A tryptophan on a surface loop is the most distinctive residue of this site, which belongs to a phosphotyrosine protein phosphatase I domain-containing protein from unclassified Chloroflexota. An 88-residue minibinder meets it with its second and fourth helices. All interfaces here are computed models, and all effects on binding are predicted from them, not measured.

Target sequence: MIEPHSILLICTANQCRSPMAEALLKRDLFEKYPKTAWEVESAGTWAEPGHPATPFGVKAMAEFGLDTSNHKSRVVTSELVSRFQLILTMENGHKEAIQIEFPDLAERVFLLSEMSGENVEVADPVGGSFLDYQNTAKEIEKWIERGLPKIVELSG

Starting binder: MTAEELEERLRDYRRTGRFREGDSKSFQYQFKDFHQVFQSFFADHRREARARGLDLSDEEIIDLVFSDPKFQAKAERFLRYVERLEAR

The two are predicted to dock like this:
Amino acid sequence: MIEPHSILLICTANQCRSPMAEALLKRDLFEKYPKTAWEVESAGTWAEPGHPATPFGVKAMAEFGLDTSNHKSRVVTSELVSRFQLILTMENGHKEAIQIEFPDLAERVFLLSEMSGENVEVADPVGGSFLDYQNTAKEIEKWIERGLPKIVELSG
Amino acid sequence: MTAEELEERLRDYRRTGRFREGDSKSFQYQFKDFHQVFQSFFADHRREARARGLDLSDEEIIDLVFSDPKFQAKAERFLRYVERLEAR
Repeated sequence: MIEPHSILLICTANQCRSPMAEALLKRDLFEKYPKTAWEVESAGTWAEPGHPATPFGVKAMAEFGLDTSNHKSRVVTSELVSRFQLILTMENGHKEAIQIEFPDLAERVFLLSEMSGENVEVADPVGGSFLDYQNTAKEIEKWIERGLPKIVELSG
Repeated sequence: MTAEELEERLRDYRRTGRFREGDSKSFQYQFKDFHQVFQSFFADHRREARARGLDLSDEEIIDLVFSDPKFQAKAERFLRYVERLEAR
């Protein structure tokens, strides 16, 4: 019997990088581990609640066949973070913020690229061209693909 | 750190992209994350000004950001966070 697994994706605003990561991770988990009940969500260290994903981010996800148009941003809170077995961040600043604010949960928090043994941040494409958003989406897809076995191991 | 110091640091970093000698790694991480908030407010204020037909300078937009109560609330949260870092 396989128990449900839970992952929380974190960036700054919860409008670009973490909604893309949420969608891409859901896709890969549901395709490769369809018998497991997954809970994949996202939030932001400095998010303003209730904002949609960025238009370029929605467009970039649509090119992957994914729909993020219903996304609403939310801020990281103790209640939210504590519900997840694995917390994955885009930047070291996000990781440290969670570790400082919620020290009991520090062992659950990793940079996304750490799931494949790397220490590479995913830069914020906001203010850039649509190409920058496309490249960011491909970078996130790459880190998820490379790290998926470890993500499954640590979330469950 | 004071609000006035934070404003000076945000201007400097926007201009140079550099941290000061002696800035801890923890401060650098948190400041970089918060600077993204500042950039977002800057972009929003510039967009609003242009929608009203105003072609304001960068410094004028920055002054609008620092006067924005929503930004001020976030800056106050950041200052409390830095205080916690320094207490460690």

The tryptophan, target W46, lies against binder F34 and V37 in helix 2 and K74, R77 and F78 in helix 4. Nearby, a helical stretch of the target presents N92, G93, E96, A97, I100 and E101. Each mutant is built from and compared with the current lead, initially the starting binder.

## Mutant 1: F34Q

Due to F34Q, the predicted interaction is undermined. The phenylalanine rests against target W46, whereas the glutamine mutant cannot be placed with confidence. A polar amide is probably a poor partner for the indole ring, and F34 stays.

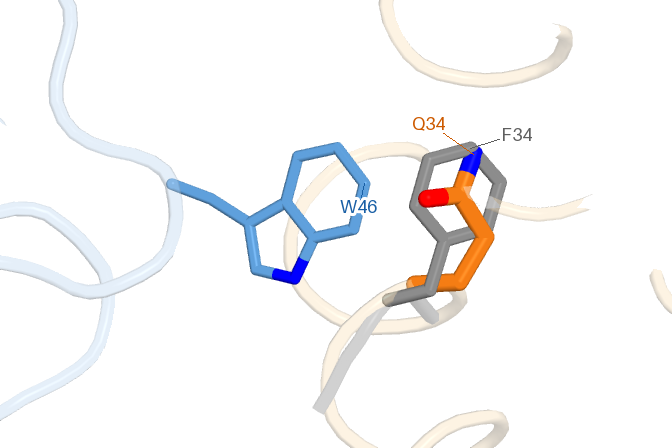
F34Q is overlaid on the earlier pose beside target W46, with the old side chain gray, the new one orange and the target blue. These views use one predicted model apiece and draw its polar contacts as dashes; the text goes by what most predictions agree on, which may be fewer bonds.

## Mutant 2: S40G/R84K

For S40G/R84K, the model expects binding to hold. Position 40 in helix 2 makes no lasting contact in either form. In helix 4, R84 only grazes target E101, while lysine forms a salt bridge with it, to no evident benefit. Neither mutation is kept.

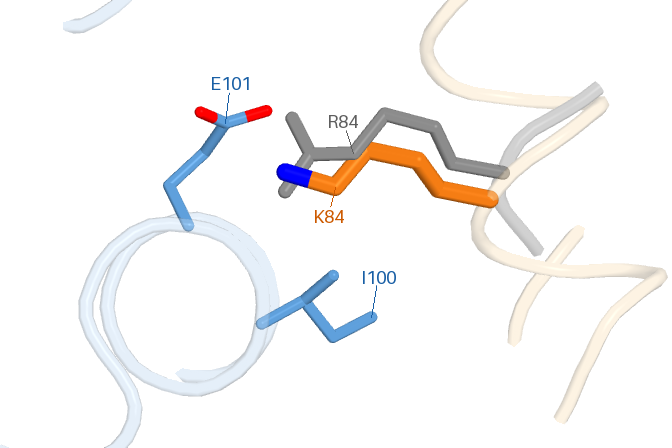
R84K is shown with target I100 and E101.

## Mutant 3: K32N

The thing to know about K32N is that it leaves the modelled interaction alone. Helix 2 trades a salt bridge to target E121 for a glancing contact with E91, and binder K74 settles against target E48. The bridge appears dispensable, and the current lead stands.

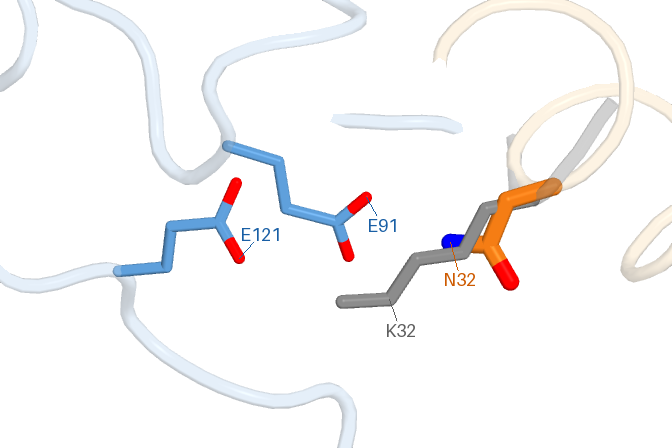
K32N is shown with target E91 and E121.

## Mutant 4: K25R/F34V

The predicted affinity of K25R/F34V shows no departure from the current lead. Position 25 loses a marginal contact with target E96, while valine still meets W46, suggesting that a smaller hydrophobic residue can serve. Elsewhere, binder D33 loses hydrogen bonds and R77 gains a salt bridge to target E101. The pair is set aside.

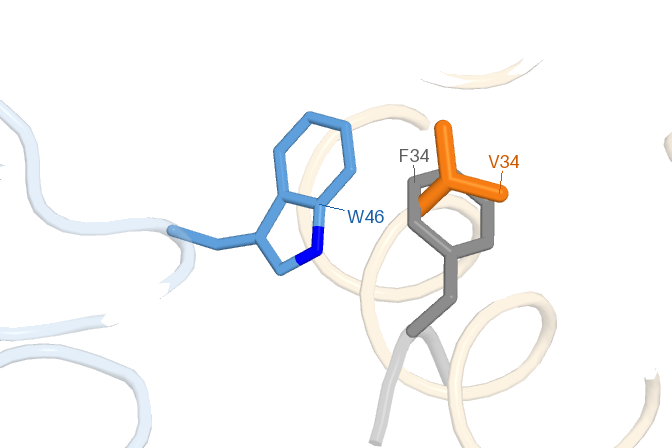
F34V is shown beside target W46.

## Mutant 5: Y29H/Q30L

Y29H/Q30L leaves the binder's computed hold on the target far tighter. In helix 2, Q30 touches target A97 and hydrogen-bonds to the G93 backbone; leucine instead lies across E96, A97 and I100. Histidine keeps the tyrosine's contact with target N92 but not G93, and binder R77 and Y81 gain polar links to target E101. Covering the nonpolar patch with leucine is a plausible cause, although neither mutation is tested alone. This mutant becomes the current lead.

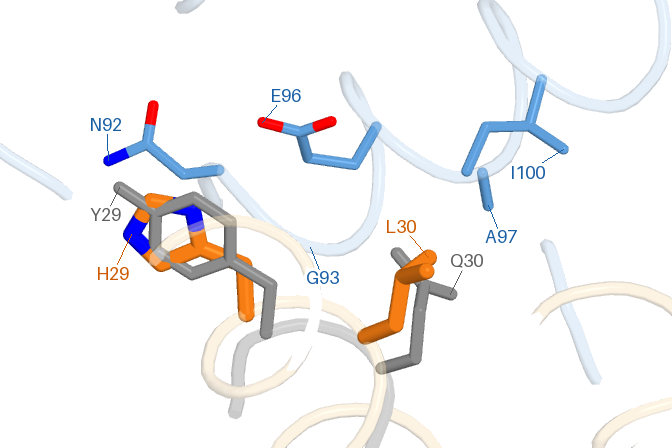
Y29H/Q30L is shown with target N92, G93, E96, A97 and I100.

## Mutant 6: Y81N

Binding under Y81N is predicted to be preserved. The helix 4 tyrosine touches target W46 and A97 and hydrogen-bonds to E101; asparagine meets only I100. New contacts from binder H29 to target G93 and E96 may compensate. The mutation is not retained.

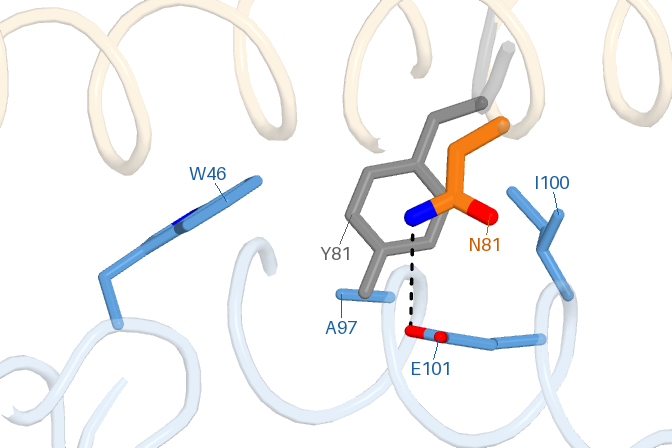
Y81N is shown among target W46, A97, I100 and E101.

## Mutant 7: D33Q/R84Q

Due to D33Q/R84Q, the modelled interaction is severely undermined. D33 in helix 2 hydrogen-bonds to target T12, T45, W46 and H94, whereas glutamine keeps only the T45 bond and leans on G93 and H94. Position 84 touches target I100 either way. The longer side chain at 33 may fit poorly, but the charge lost at 84 could also matter. Both mutations are dropped.

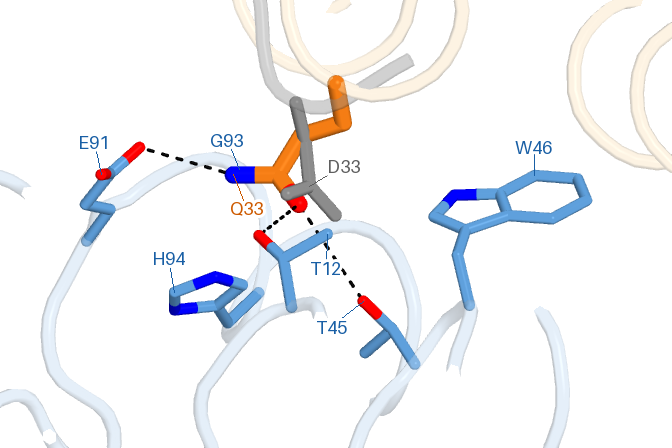
D33Q is shown with target T12, T45, W46, E91, G93 and H94.

## Mutant 8: S26A

For S26A, binding is expected to stay level. The helix 2 serine hydrogen-bonds to target E96, which alanine scarcely reaches. That bond seems to contribute little, and the current lead is unchanged.

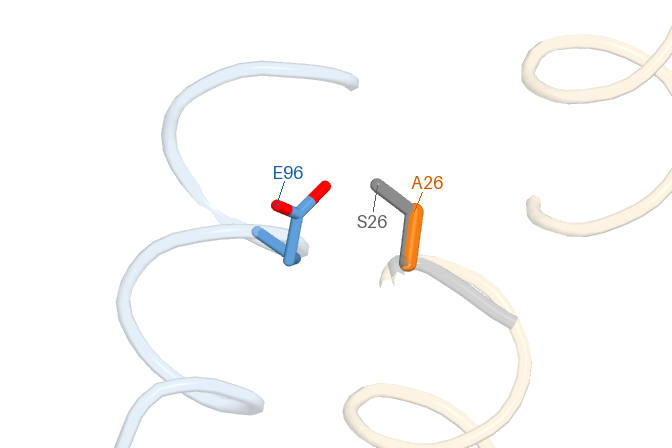
S26A is shown beside target E96.

## Mutant 9: R77L/F78I

The main point about R77L/F78I is that it greatly weakens the predicted interaction. Both helix 4 positions still touch target W46, but leucine cannot reproduce the arginine's hydrogen bond to the T45 backbone or its salt bridge with E101. These losses may be responsible, as may removal of the aromatic ring at 78. The pair is rejected.

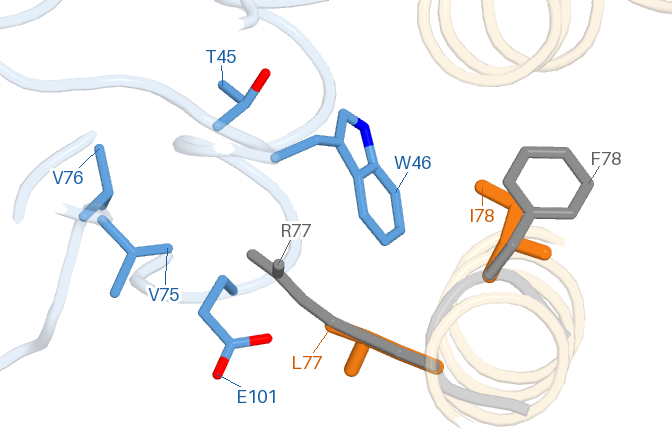
R77L/F78I is shown with target T45, W46, V75, V76 and E101.

## Mutant 10: Q36R

In computed affinity, Q36R matches the current lead. The helix 2 glutamine hydrogen-bonds to target T12 and E91. Arginine instead forms salt bridges with E91 and D124 but approaches the target's positive R17, so attraction and repulsion may cancel. Q36 stays.

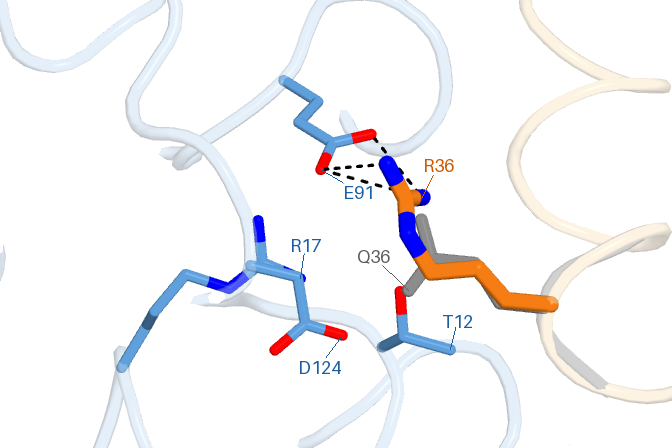
Q36R is shown among target T12, R17, E91 and D124.

## Mutant 11: Y81I

Y81I leaves the predicted hold on the target tighter. Isoleucine gives up the hydrogen bond to target E101 and the contact with A97, but adds I100 while still touching W46 and E101. A branched hydrocarbon probably fits this space well, and new hydrogen bonds from binder H29 and R84 may help. The mutation joins Y29H/Q30L in the current lead.

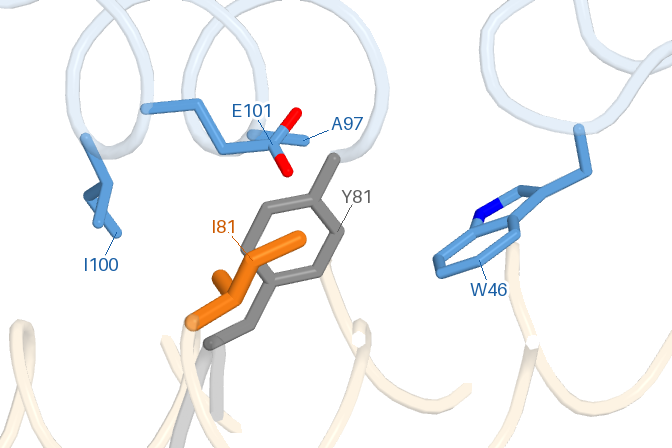
Y81I is shown among target W46, A97, I100 and E101.

## Mutant 12: K70R

Modelled binding under K70R is preserved. Neither side chain at this helix 4 position engages the target consistently, and the charge is the same. The mutation is not carried forward.

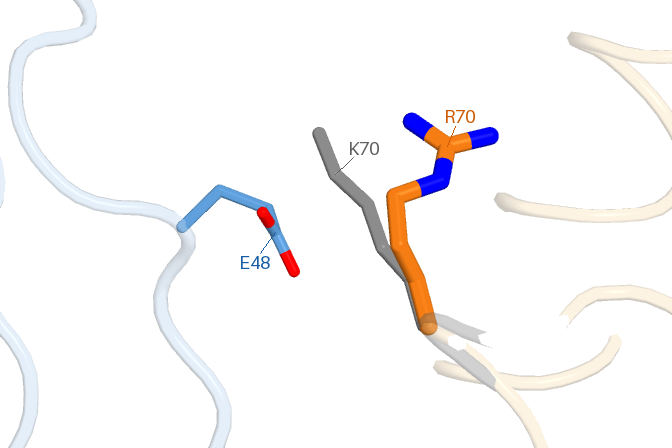
K70R is shown with target E48.

## Mutant 13: I81V

Due to I81V, the computed interaction is undermined. Valine, a carbon shorter, retains target I100 and E101 but no longer reaches W46. That gap may forfeit isoleucine's advantage, though it is an incomplete explanation, since Y81N loses W46 at no cost relative to tyrosine. I81 stays.

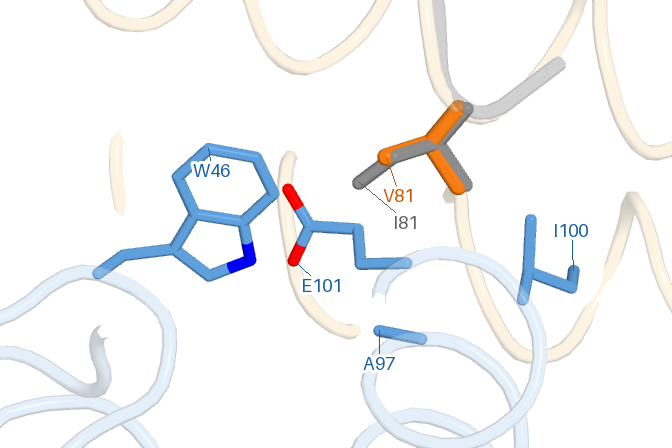
I81V is shown among target W46, A97, I100 and E101.

## Mutant 14: D33N/F34A

For D33N/F34A, the model expects binding to fall. Asparagine keeps the hydrogen bonds to target T12, T45 and H94 but not W46. Alanine still touches W46, while binder I81 loses it. Thinner coverage of the indole is a possible cause, though the mutations' effects cannot be separated. Neither is kept.

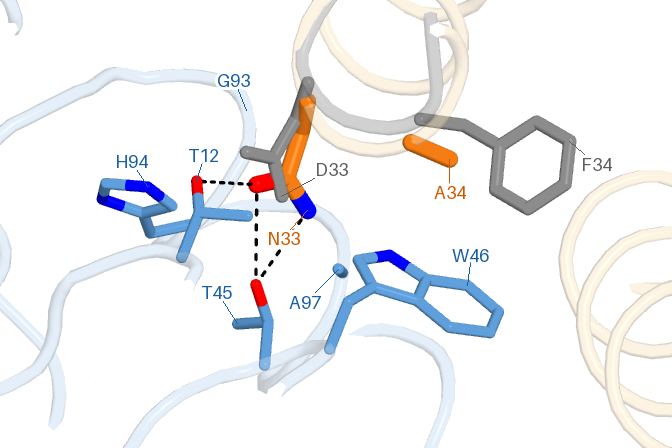
D33N/F34A is shown with target T12, T45, W46, G93, H94 and A97.

## Mutant 15: D33S

What matters about D33S is that it leaves the predicted interaction undisturbed. Serine rests on target G93 and makes none of the aspartate's hydrogen bonds. Relief of repulsion from target E91, together with new contacts from binder K74 and R77, may offset the loss. The current lead keeps D33.

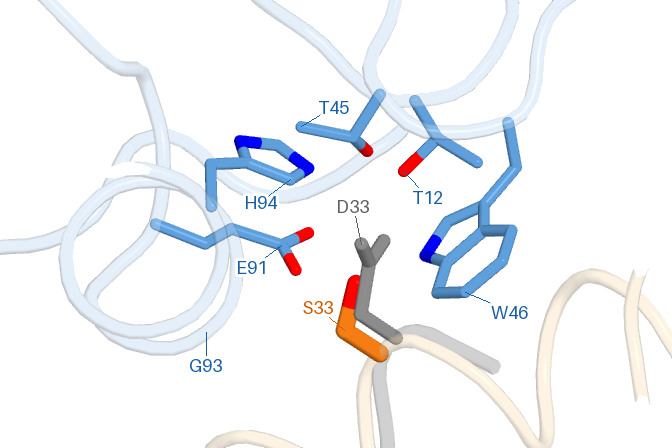
D33S is shown with target T12, T45, W46, E91, G93 and H94.

## Mutant 16: L30H/Q36S

The expected affinity of L30H/Q36S marks a decline from the current lead. Histidine hydrogen-bonds to target E96 and keeps A97 but loses I100, while serine gives up the bond to T12. Binder H29 also parts from target N92 and E96. Poorer nonpolar coverage at position 30 may contribute, and the pair is discarded.

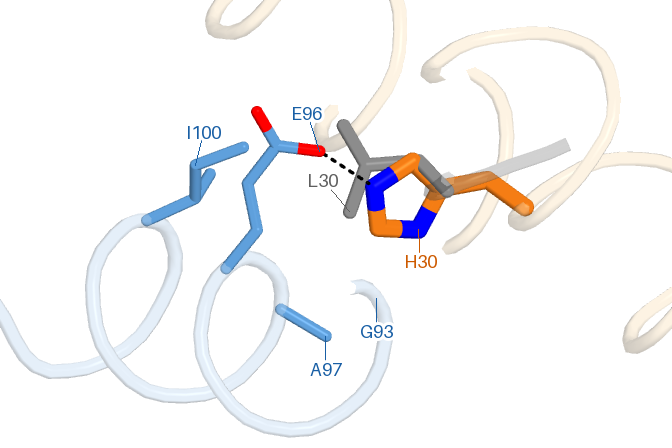
L30H is shown with target G93, E96, A97 and I100.

## Mutant 17: R84E/L85F

R84E/L85F leaves the modelled hold looser. Near the end of helix 4, R84 hydrogen-bonds to the backbone of target I100 and E101; glutamate merely brushes I100 and may be repelled by E101. Position 85 meets I100 in both forms, although phenylalanine's bulk could share the blame. Neither mutation is adopted.

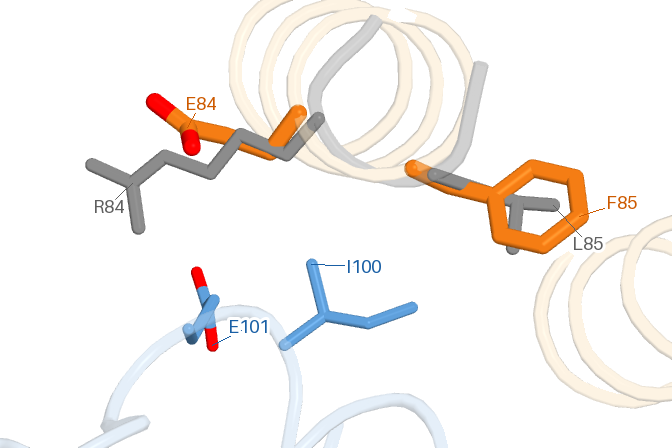
R84E/L85F is shown with target I100 and E101.

## Mutant 18: R88G

Binding under R88G is expected to be preserved. The arginine in the terminal loop only skims target I100, so little seems lost when glycine makes no stable contact. R88 stays.

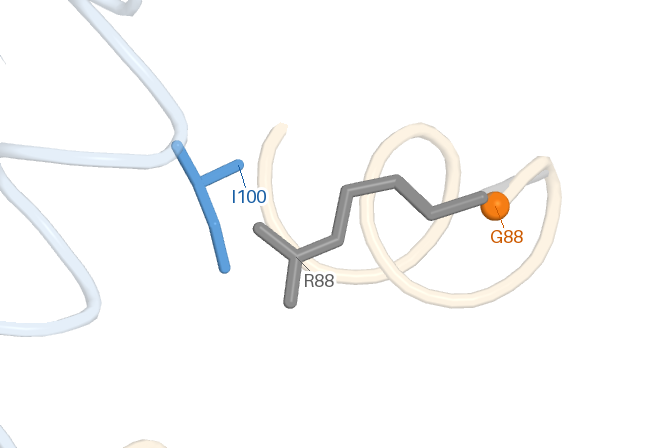
R88G is shown with target I100.

## The preferred interface

The best design overall carries Y29H/Q30L/Y81I. Its interface is modelled with confidence, and it is predicted to bind far better than the starting binder.

Final binder: MTAEELEERLRDYRRTGRFREGDSKSFQHLFKDFHQVFQSFFADHRREARARGLDLSDEEIIDLVFSDPKFQAKAERFLRIVERLEAR

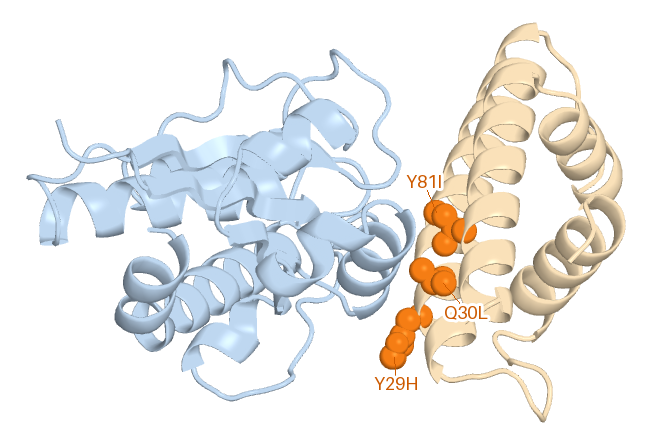
The final complex is shown with the target pale blue, the binder pale orange and the side chains that differ from the start as orange spheres.

The predictions favor a binder that covers target W46 and the A97 and I100 patch with nonpolar side chains: leucine at 30, accompanied by H29; a hydrophobic residue at 34; and isoleucine at 81, in preference to tyrosine or valine. Binder V37, K74 and F78 complete the surroundings of W46, and L85 adds to the cover on I100. Among polar residues, they favor keeping R77 for target T45 and E101 and a positive residue at 84, although that evidence comes from paired mutations. Position 33 accepts aspartate or serine, and positions 26, 32, 36, 70 and 88 tolerate the single mutations tried.

The predictions argue against glutamine at 34 and against the pairs D33N/F34A, L30H/Q36S and R84E/L85F. They argue most strongly against D33Q/R84Q and R77L/F78I, each of which removes a helix 4 arginine while also altering another residue that touches target W46.